Designing an antibody Fv against a hotdog fold thioesterase

The surface this antibody covers is a stretch of strand and loop on a hotdog fold thioesterase from Bacteroidota, together with the target's amino terminus and neighboring loops. It mixes hydrophobic side chains with basic and acidic ones. All structures and outcomes here are computed rather than measured, so any predicted effect on binding may be mistaken.

Target sequence: MSSIWKNKFTKETFDSICKSTLAEHLEIELVEVGEDYLKLKMPINEKTKQPMGLLHGGASLALSESAGSIASAMCVDNPFNQQPVGVEINGNHLRSATSGYANSVTKPIKIGRTLHVWNTEIFDDEGRLLCTSRLTIMIVKN

Starting antibody: VH: QVQLQQPGAELVQPGTSVRLSCKASGYTITYYDLHWVKQRPGQGLEWIGEIDPLDGETNYNEKFKTKATLTVDKSSSTAYMQLSSLTSEDSAVYYCTRENSGSGSFRYWGQGTLVTVSA VL: DIQMTQSPASLSASVGETVTITCRASGNIGNDLAWYQQKQGKSPQLLVYNANNLADGVPSRFSGSESGTQYSLKINSLQPEDFGSYYCQHSSDYSWTFGSGTKLELK

Antibody residues are labeled VH or VL and numbered sequentially along each chain, without a standard antibody scheme. Residues with no chain label belong to the target. Each variant is made from, and compared with, the best design so far, called the template.

The first variant combines VH D33K, VH E99Y and VH G104Y. In the starting design, VH D33 forms a salt bridge with K110, VH E99 rests against R113, and VH G104 grazes that arginine. The variant is far inferior by the score, and no reliable complex is predicted. A lysine facing K110 could repel it, and the tyrosines could crowd CDR-H3, but these effects cannot be separated.

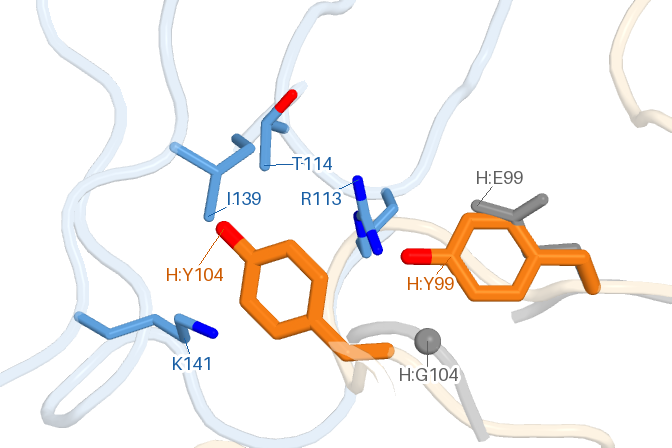
VH G104Y and VH E99Y are laid onto the earlier design's pose near R113, T114, I139 and K141, with old side chains gray, new ones orange and target residues blue. These views use one predicted model apiece and draw its polar contacts as dashes; the text goes by what most predictions agree on, which may be fewer bonds.

VH G102S changes a CDR-H3 glycine whose backbone hydrogen bonds to Q82 and to the backbones of G112 and R113. It is expected to enhance affinity, and the variant becomes the template. The serine keeps only the bond to Q82, and several nearby contacts fade, while VL Y49 gains a hydrogen bond to D77. The contacts do not readily explain the gain; serine may restrain a flexible loop.

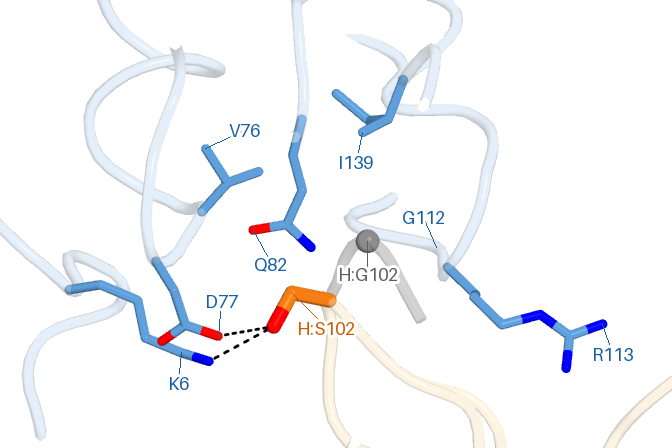
VH G102S is shown with K6, V76, D77, Q82, G112 and R113.

The next variant carries VH T30H, VH D33S and VL D32N. VH T30 lies at the margin of I109 and K110, while VH D33 and VL D32 form salt bridges with K110 and K141, respectively. Predicted affinity falls sharply. The histidine remains peripheral, the serine finds no stable partner, and the asparagine holds K141 by a neutral hydrogen bond. Removing negative charge opposite these lysines is the likely cost.

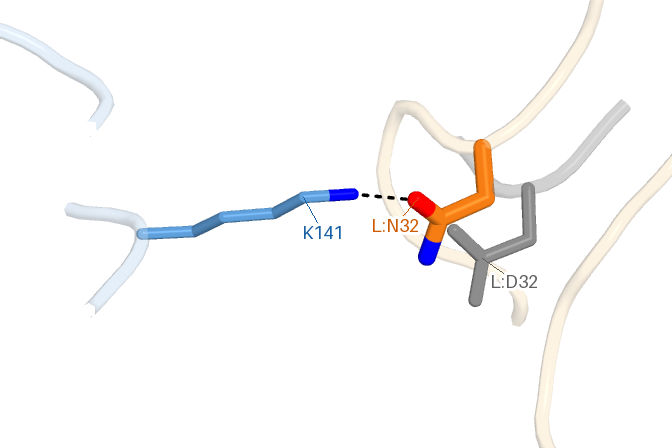
VL D32N is shown beside K141.

VH Y31F is tested with VL N50R and VL Y94F. VH Y31, in CDR-H1, lies against I4, D36 and P108, hydrogen bonds to D36, and pairs its backbone with that of I111. VL N50 only brushes D77 and Q82, as VL Y94 does R113. By the score, this combination is far inferior. The arginine gains a salt bridge with D77, a hydrogen bond to N81 and packing on Q82, while VL F94 stays marginal. VH F31 still packs but cannot hydrogen bond to D36, a loss that may contribute. Added contacts evidently do not guarantee a better prediction.

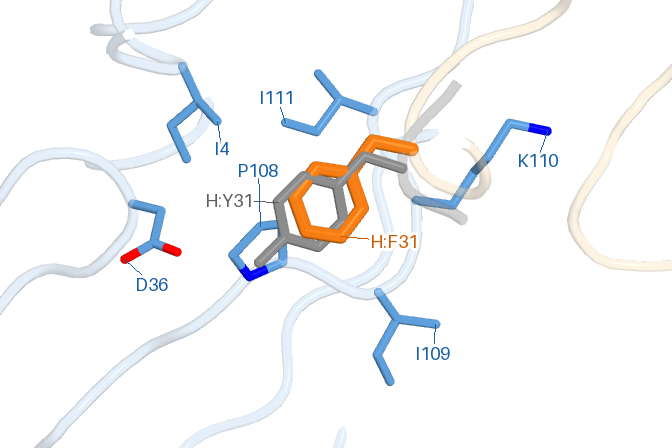
VH Y31F is shown among I4, D36, P108, I109, K110 and I111.

VH D52R, VH E99D and VH G104A together alter another salt bridge partner of K110, VH D52 in CDR-H2, and two residues that now just reach R113. The changes are expected to reduce affinity. The arginine lies against K110 with no salt bridge, the shortened acid has no steady contact, and the alanine remains marginal. Charge reversal beside the lysine is a plausible cause, though it is not tested alone.

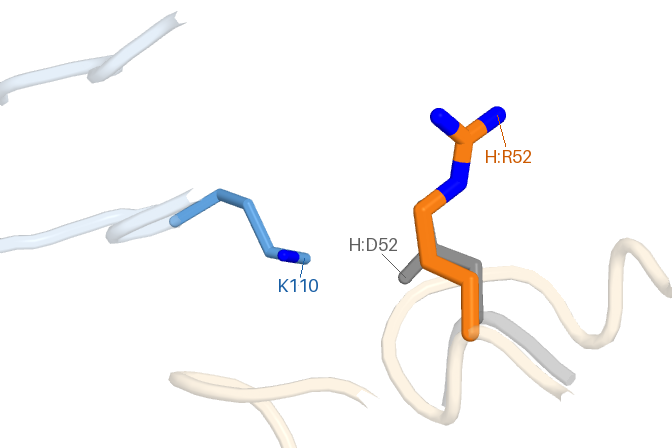
VH D52R is shown beside K110.

VH Y32M replaces a tyrosine that packs against I111. The variant is inferior by the score. Methionine still meets I111, so the contacts offer little explanation, but a flexible chain may support the loop less well than tyrosine does.

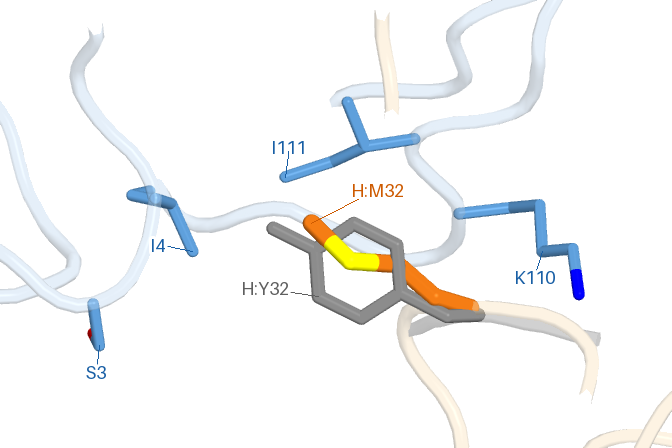
VH Y32M is shown with S3, I4, K110 and I111.

VH T30D puts an acid where threonine skims I109 and K110. Affinity is expected to decrease. The aspartate stays just as peripheral and forms no salt bridge, which suggests that negative charge near K110 helps only when positioned to pair with it.

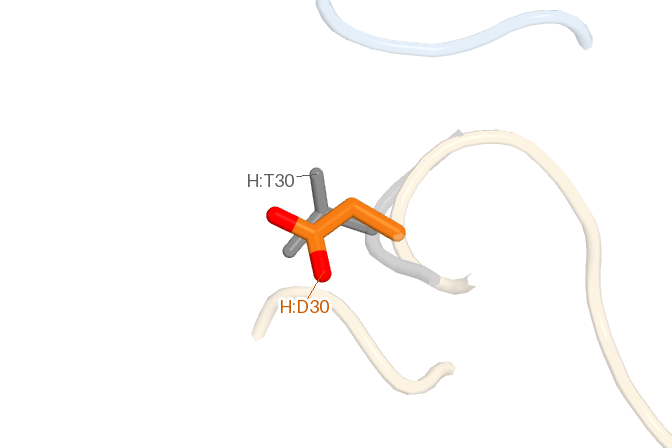
VH T30D is shown, with no target residue close enough to be drawn.

VH P53F exchanges a CDR-H2 proline that lightly touches K110 for an aromatic residue. The result is inferior to the template by the score. Phenylalanine makes no lasting contact with the target. The proline may serve mainly to shape the loop that presents VH D52.

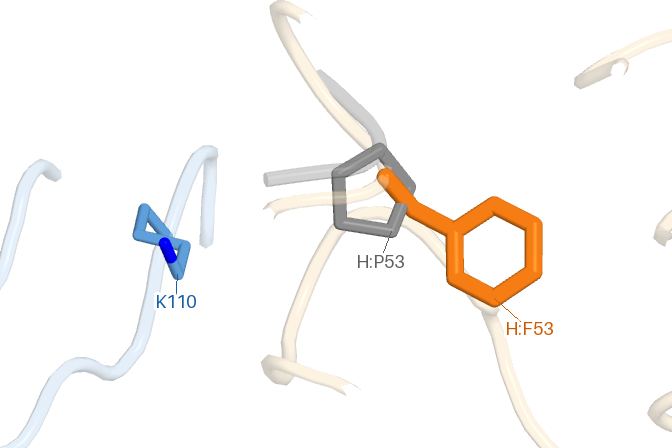
VH P53F is shown near K110.

VH Y32I places a branched side chain at the site where tyrosine rests on I111. A large reduction in affinity is predicted. Isoleucine only grazes K110 and I111, and the backbone hydrogen bond between VH G26 and S2 disappears. Hydrophobicity alone seems insufficient here without suitable reach and shape.

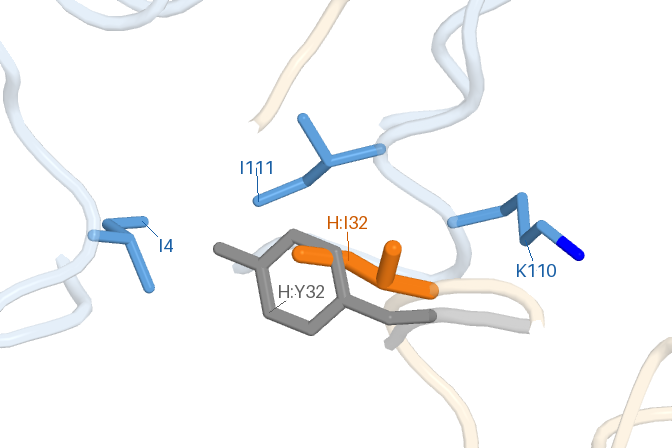
VH Y32I is shown with I4, K110 and I111.

Another variant joins VH Y31L, VH S103L and VL S91N. VH Y31 occupies the patch formed by I4, D36 and P108, VH S103 has a glancing contact with R113, and VL S91 hydrogen bonds to R113 through backbone and side chain. The score marks the variant as far inferior. VH L103 packs against D77, but VH L31, lying on P108 and I109, no longer reaches I4 or D36, and VL N91 keeps only the backbone bond. Poorer coverage of the patch and a looser hold on R113 could both matter.

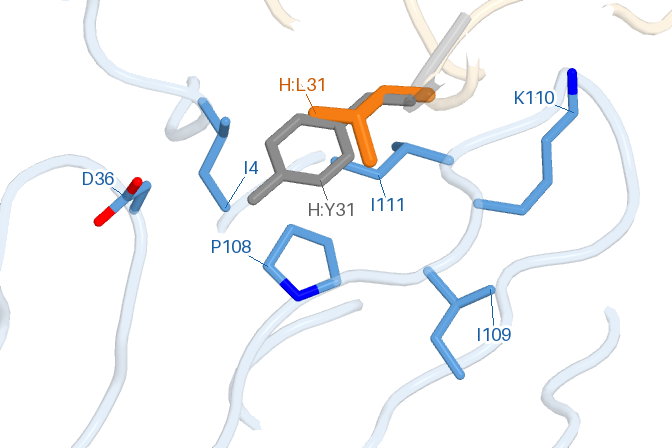
VH Y31L is shown among I4, D36, P108, I109, K110 and I111.

VH Y31K, VH S102E and VL S91W replace the tyrosine on that same patch, the serine whose backbone bonds to Q82, and the serine that holds R113. This set is expected to reduce affinity greatly, and it yields no dependable pose. Lysine lacks a flat packing face, glutamate may be repelled by D77, and tryptophan may be too bulky, but each is conjecture.

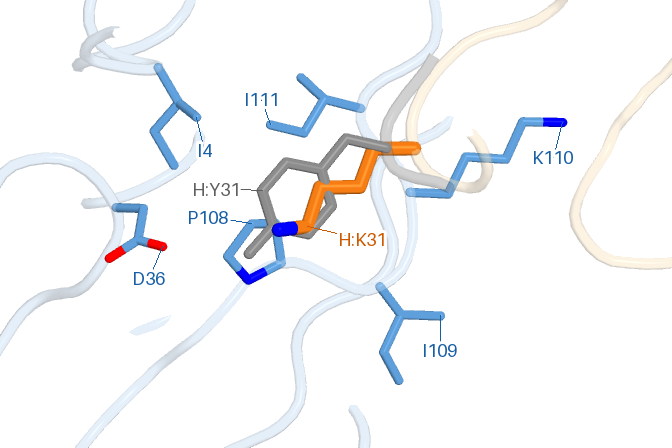
VH Y31K is shown with I4, D36, P108, I109, K110 and I111.

VH Y31W is combined with VH N100D and VL W96T. Beforehand, the tyrosine packs on I4, D36 and P108 and hydrogen bonds to D36, the asparagine hydrogen bonds to K6, and the tryptophan is in faint contact with R113. This variant is superior by the score, and all three changes pass into the template. VH W31 preserves the packing and the backbone pairing with I111, and hydrogen bonds to the backbone of P108. VH D100 forms a salt bridge with K6, although it also approaches the like charge of D77. VL T96 has no steady target contact, while VH S102 gains hydrogen bonds to Q82 and the backbone of D77. The broader ring and the new charge pair may both help, but no single change can take the credit.

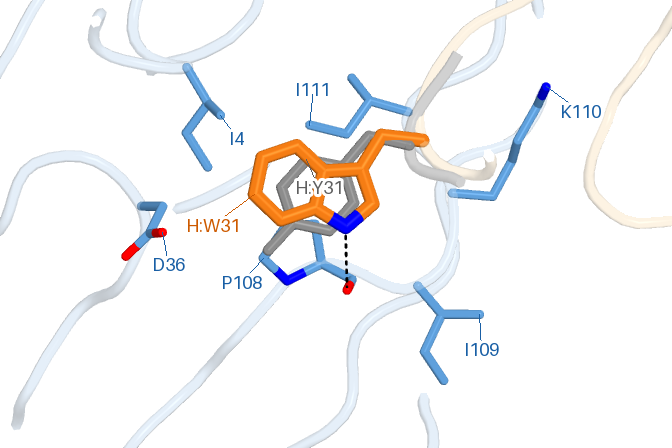
VH Y31W is shown against I4, D36, P108, I109, K110 and I111.

On this template, VH Y32F removes just the hydroxyl from the tyrosine lying on I111. The change is expected to reduce affinity substantially. The ring still packs on I111, but VH S102 loses its newly gained hydrogen bonds. Since methionine and isoleucine also lack the hydroxyl, it may help organize the antibody's loops, although the target contacts show no direct role for it.

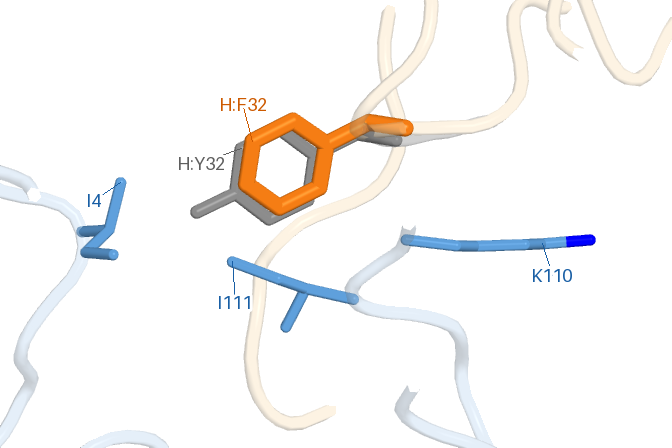
VH Y32F is shown with I4, K110 and I111.

VH P53Y substitutes tyrosine for the proline at the edge of K110. The score finds it far inferior. Like phenylalanine, tyrosine gains no stable contact, and VH S102 loses a hydrogen bond to Q82. This again fits a structural role for the proline.

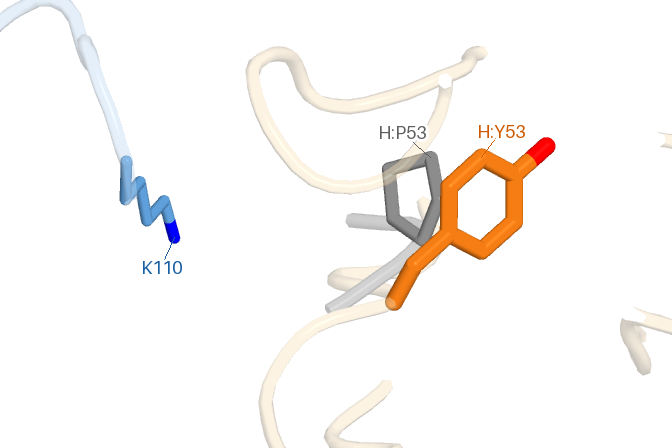
VH P53Y is shown near K110.

VH T30Y, VH Y32L and VL Y49W change the threonine bordering I109 and K110, the tyrosine on I111, and a framework tyrosine that now grazes D77. Expected affinity drops steeply, and the complex cannot be modeled with confidence. Earlier single changes make the loss of VH Y32 a suspect, though the added bulk elsewhere may contribute.

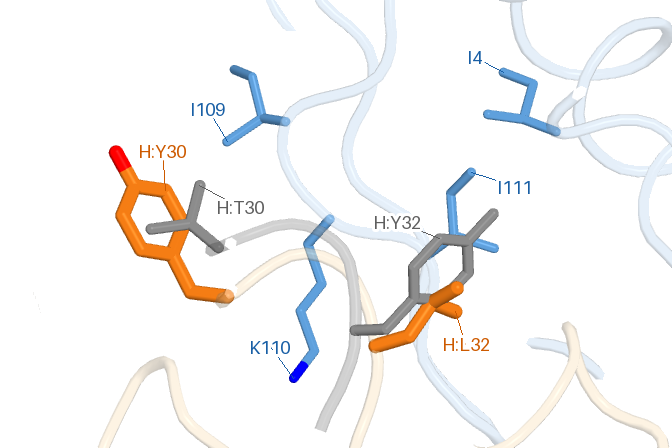
VH Y32L and VH T30Y are shown with I4, I109, K110 and I111.

VH P53Q and VH L54D are tested with VL D93W. The proline skims K110, the leucine packs against I109 and K110, and the aspartate is on the fringe of R113. The variant is far inferior by the score. VL W93 packs on T114 and L115 and bonds to R113 through its backbone, but neither new VH residue keeps a steady contact. The losses in CDR-H2 probably outweigh these gains.

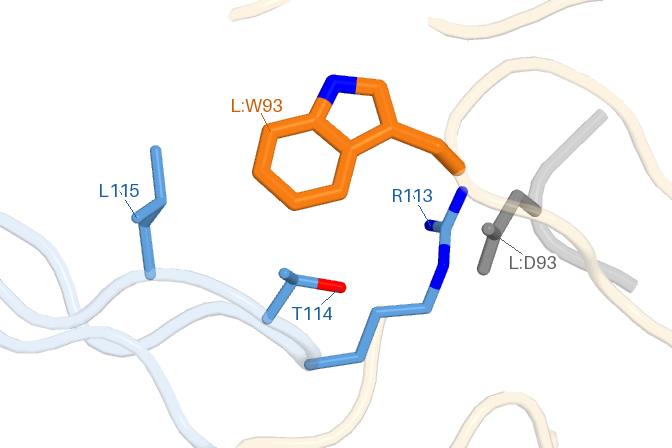
VL D93W is shown with R113, T114 and L115.

The best design overall carries VH Y31W, VH N100D, VH G102S and VL W96T. It is far superior to the starting antibody by the score, and its interface is predicted with confidence.

Final antibody: VH: QVQLQQPGAELVQPGTSVRLSCKASGYTITWYDLHWVKQRPGQGLEWIGEIDPLDGETNYNEKFKTKATLTVDKSSSTAYMQLSSLTSEDSAVYYCTREDSSSGSFRYWGQGTLVTVSA VL: DIQMTQSPASLSASVGETVTITCRASGNIGNDLAWYQQKQGKSPQLLVYNANNLADGVPSRFSGSESGTQYSLKINSLQPEDFGSYYCQHSSDYSTTFGSGTKLELK

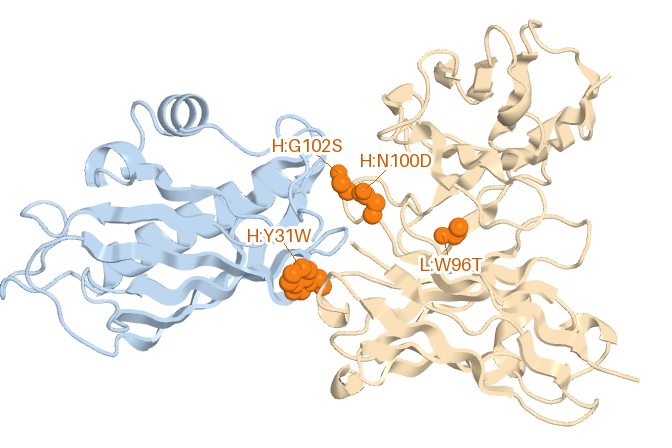
The whole final complex is shown with the target pale blue, the antibody pale orange and side chains that differ from the start as orange spheres.

For this target, the predictions favor acids placed directly opposite its basic residues: VH D33 and VH D52 at K110, VH E99 at R113, VH D100 at K6, and VL D32 at K141. They favor a large aromatic residue with a hydrogen bond donor at VH 31, covering I4, D36 and P108, and tyrosine specifically at VH 32, against I111. A small polar serine suits VH 102, where the final model has it packing on V76 and hydrogen bonding to D77 and Q82. The preferred designs also retain VH P53, VH L54 against I109 and K110, and VL S91.

Single changes argue against replacing VH Y32, putting a ring at VH 53 or adding an acid at VH 30. Combined changes argue, less directly, against neutralizing or reversing the acids that face the lysines, and against trading established contacts for new ones at the rim.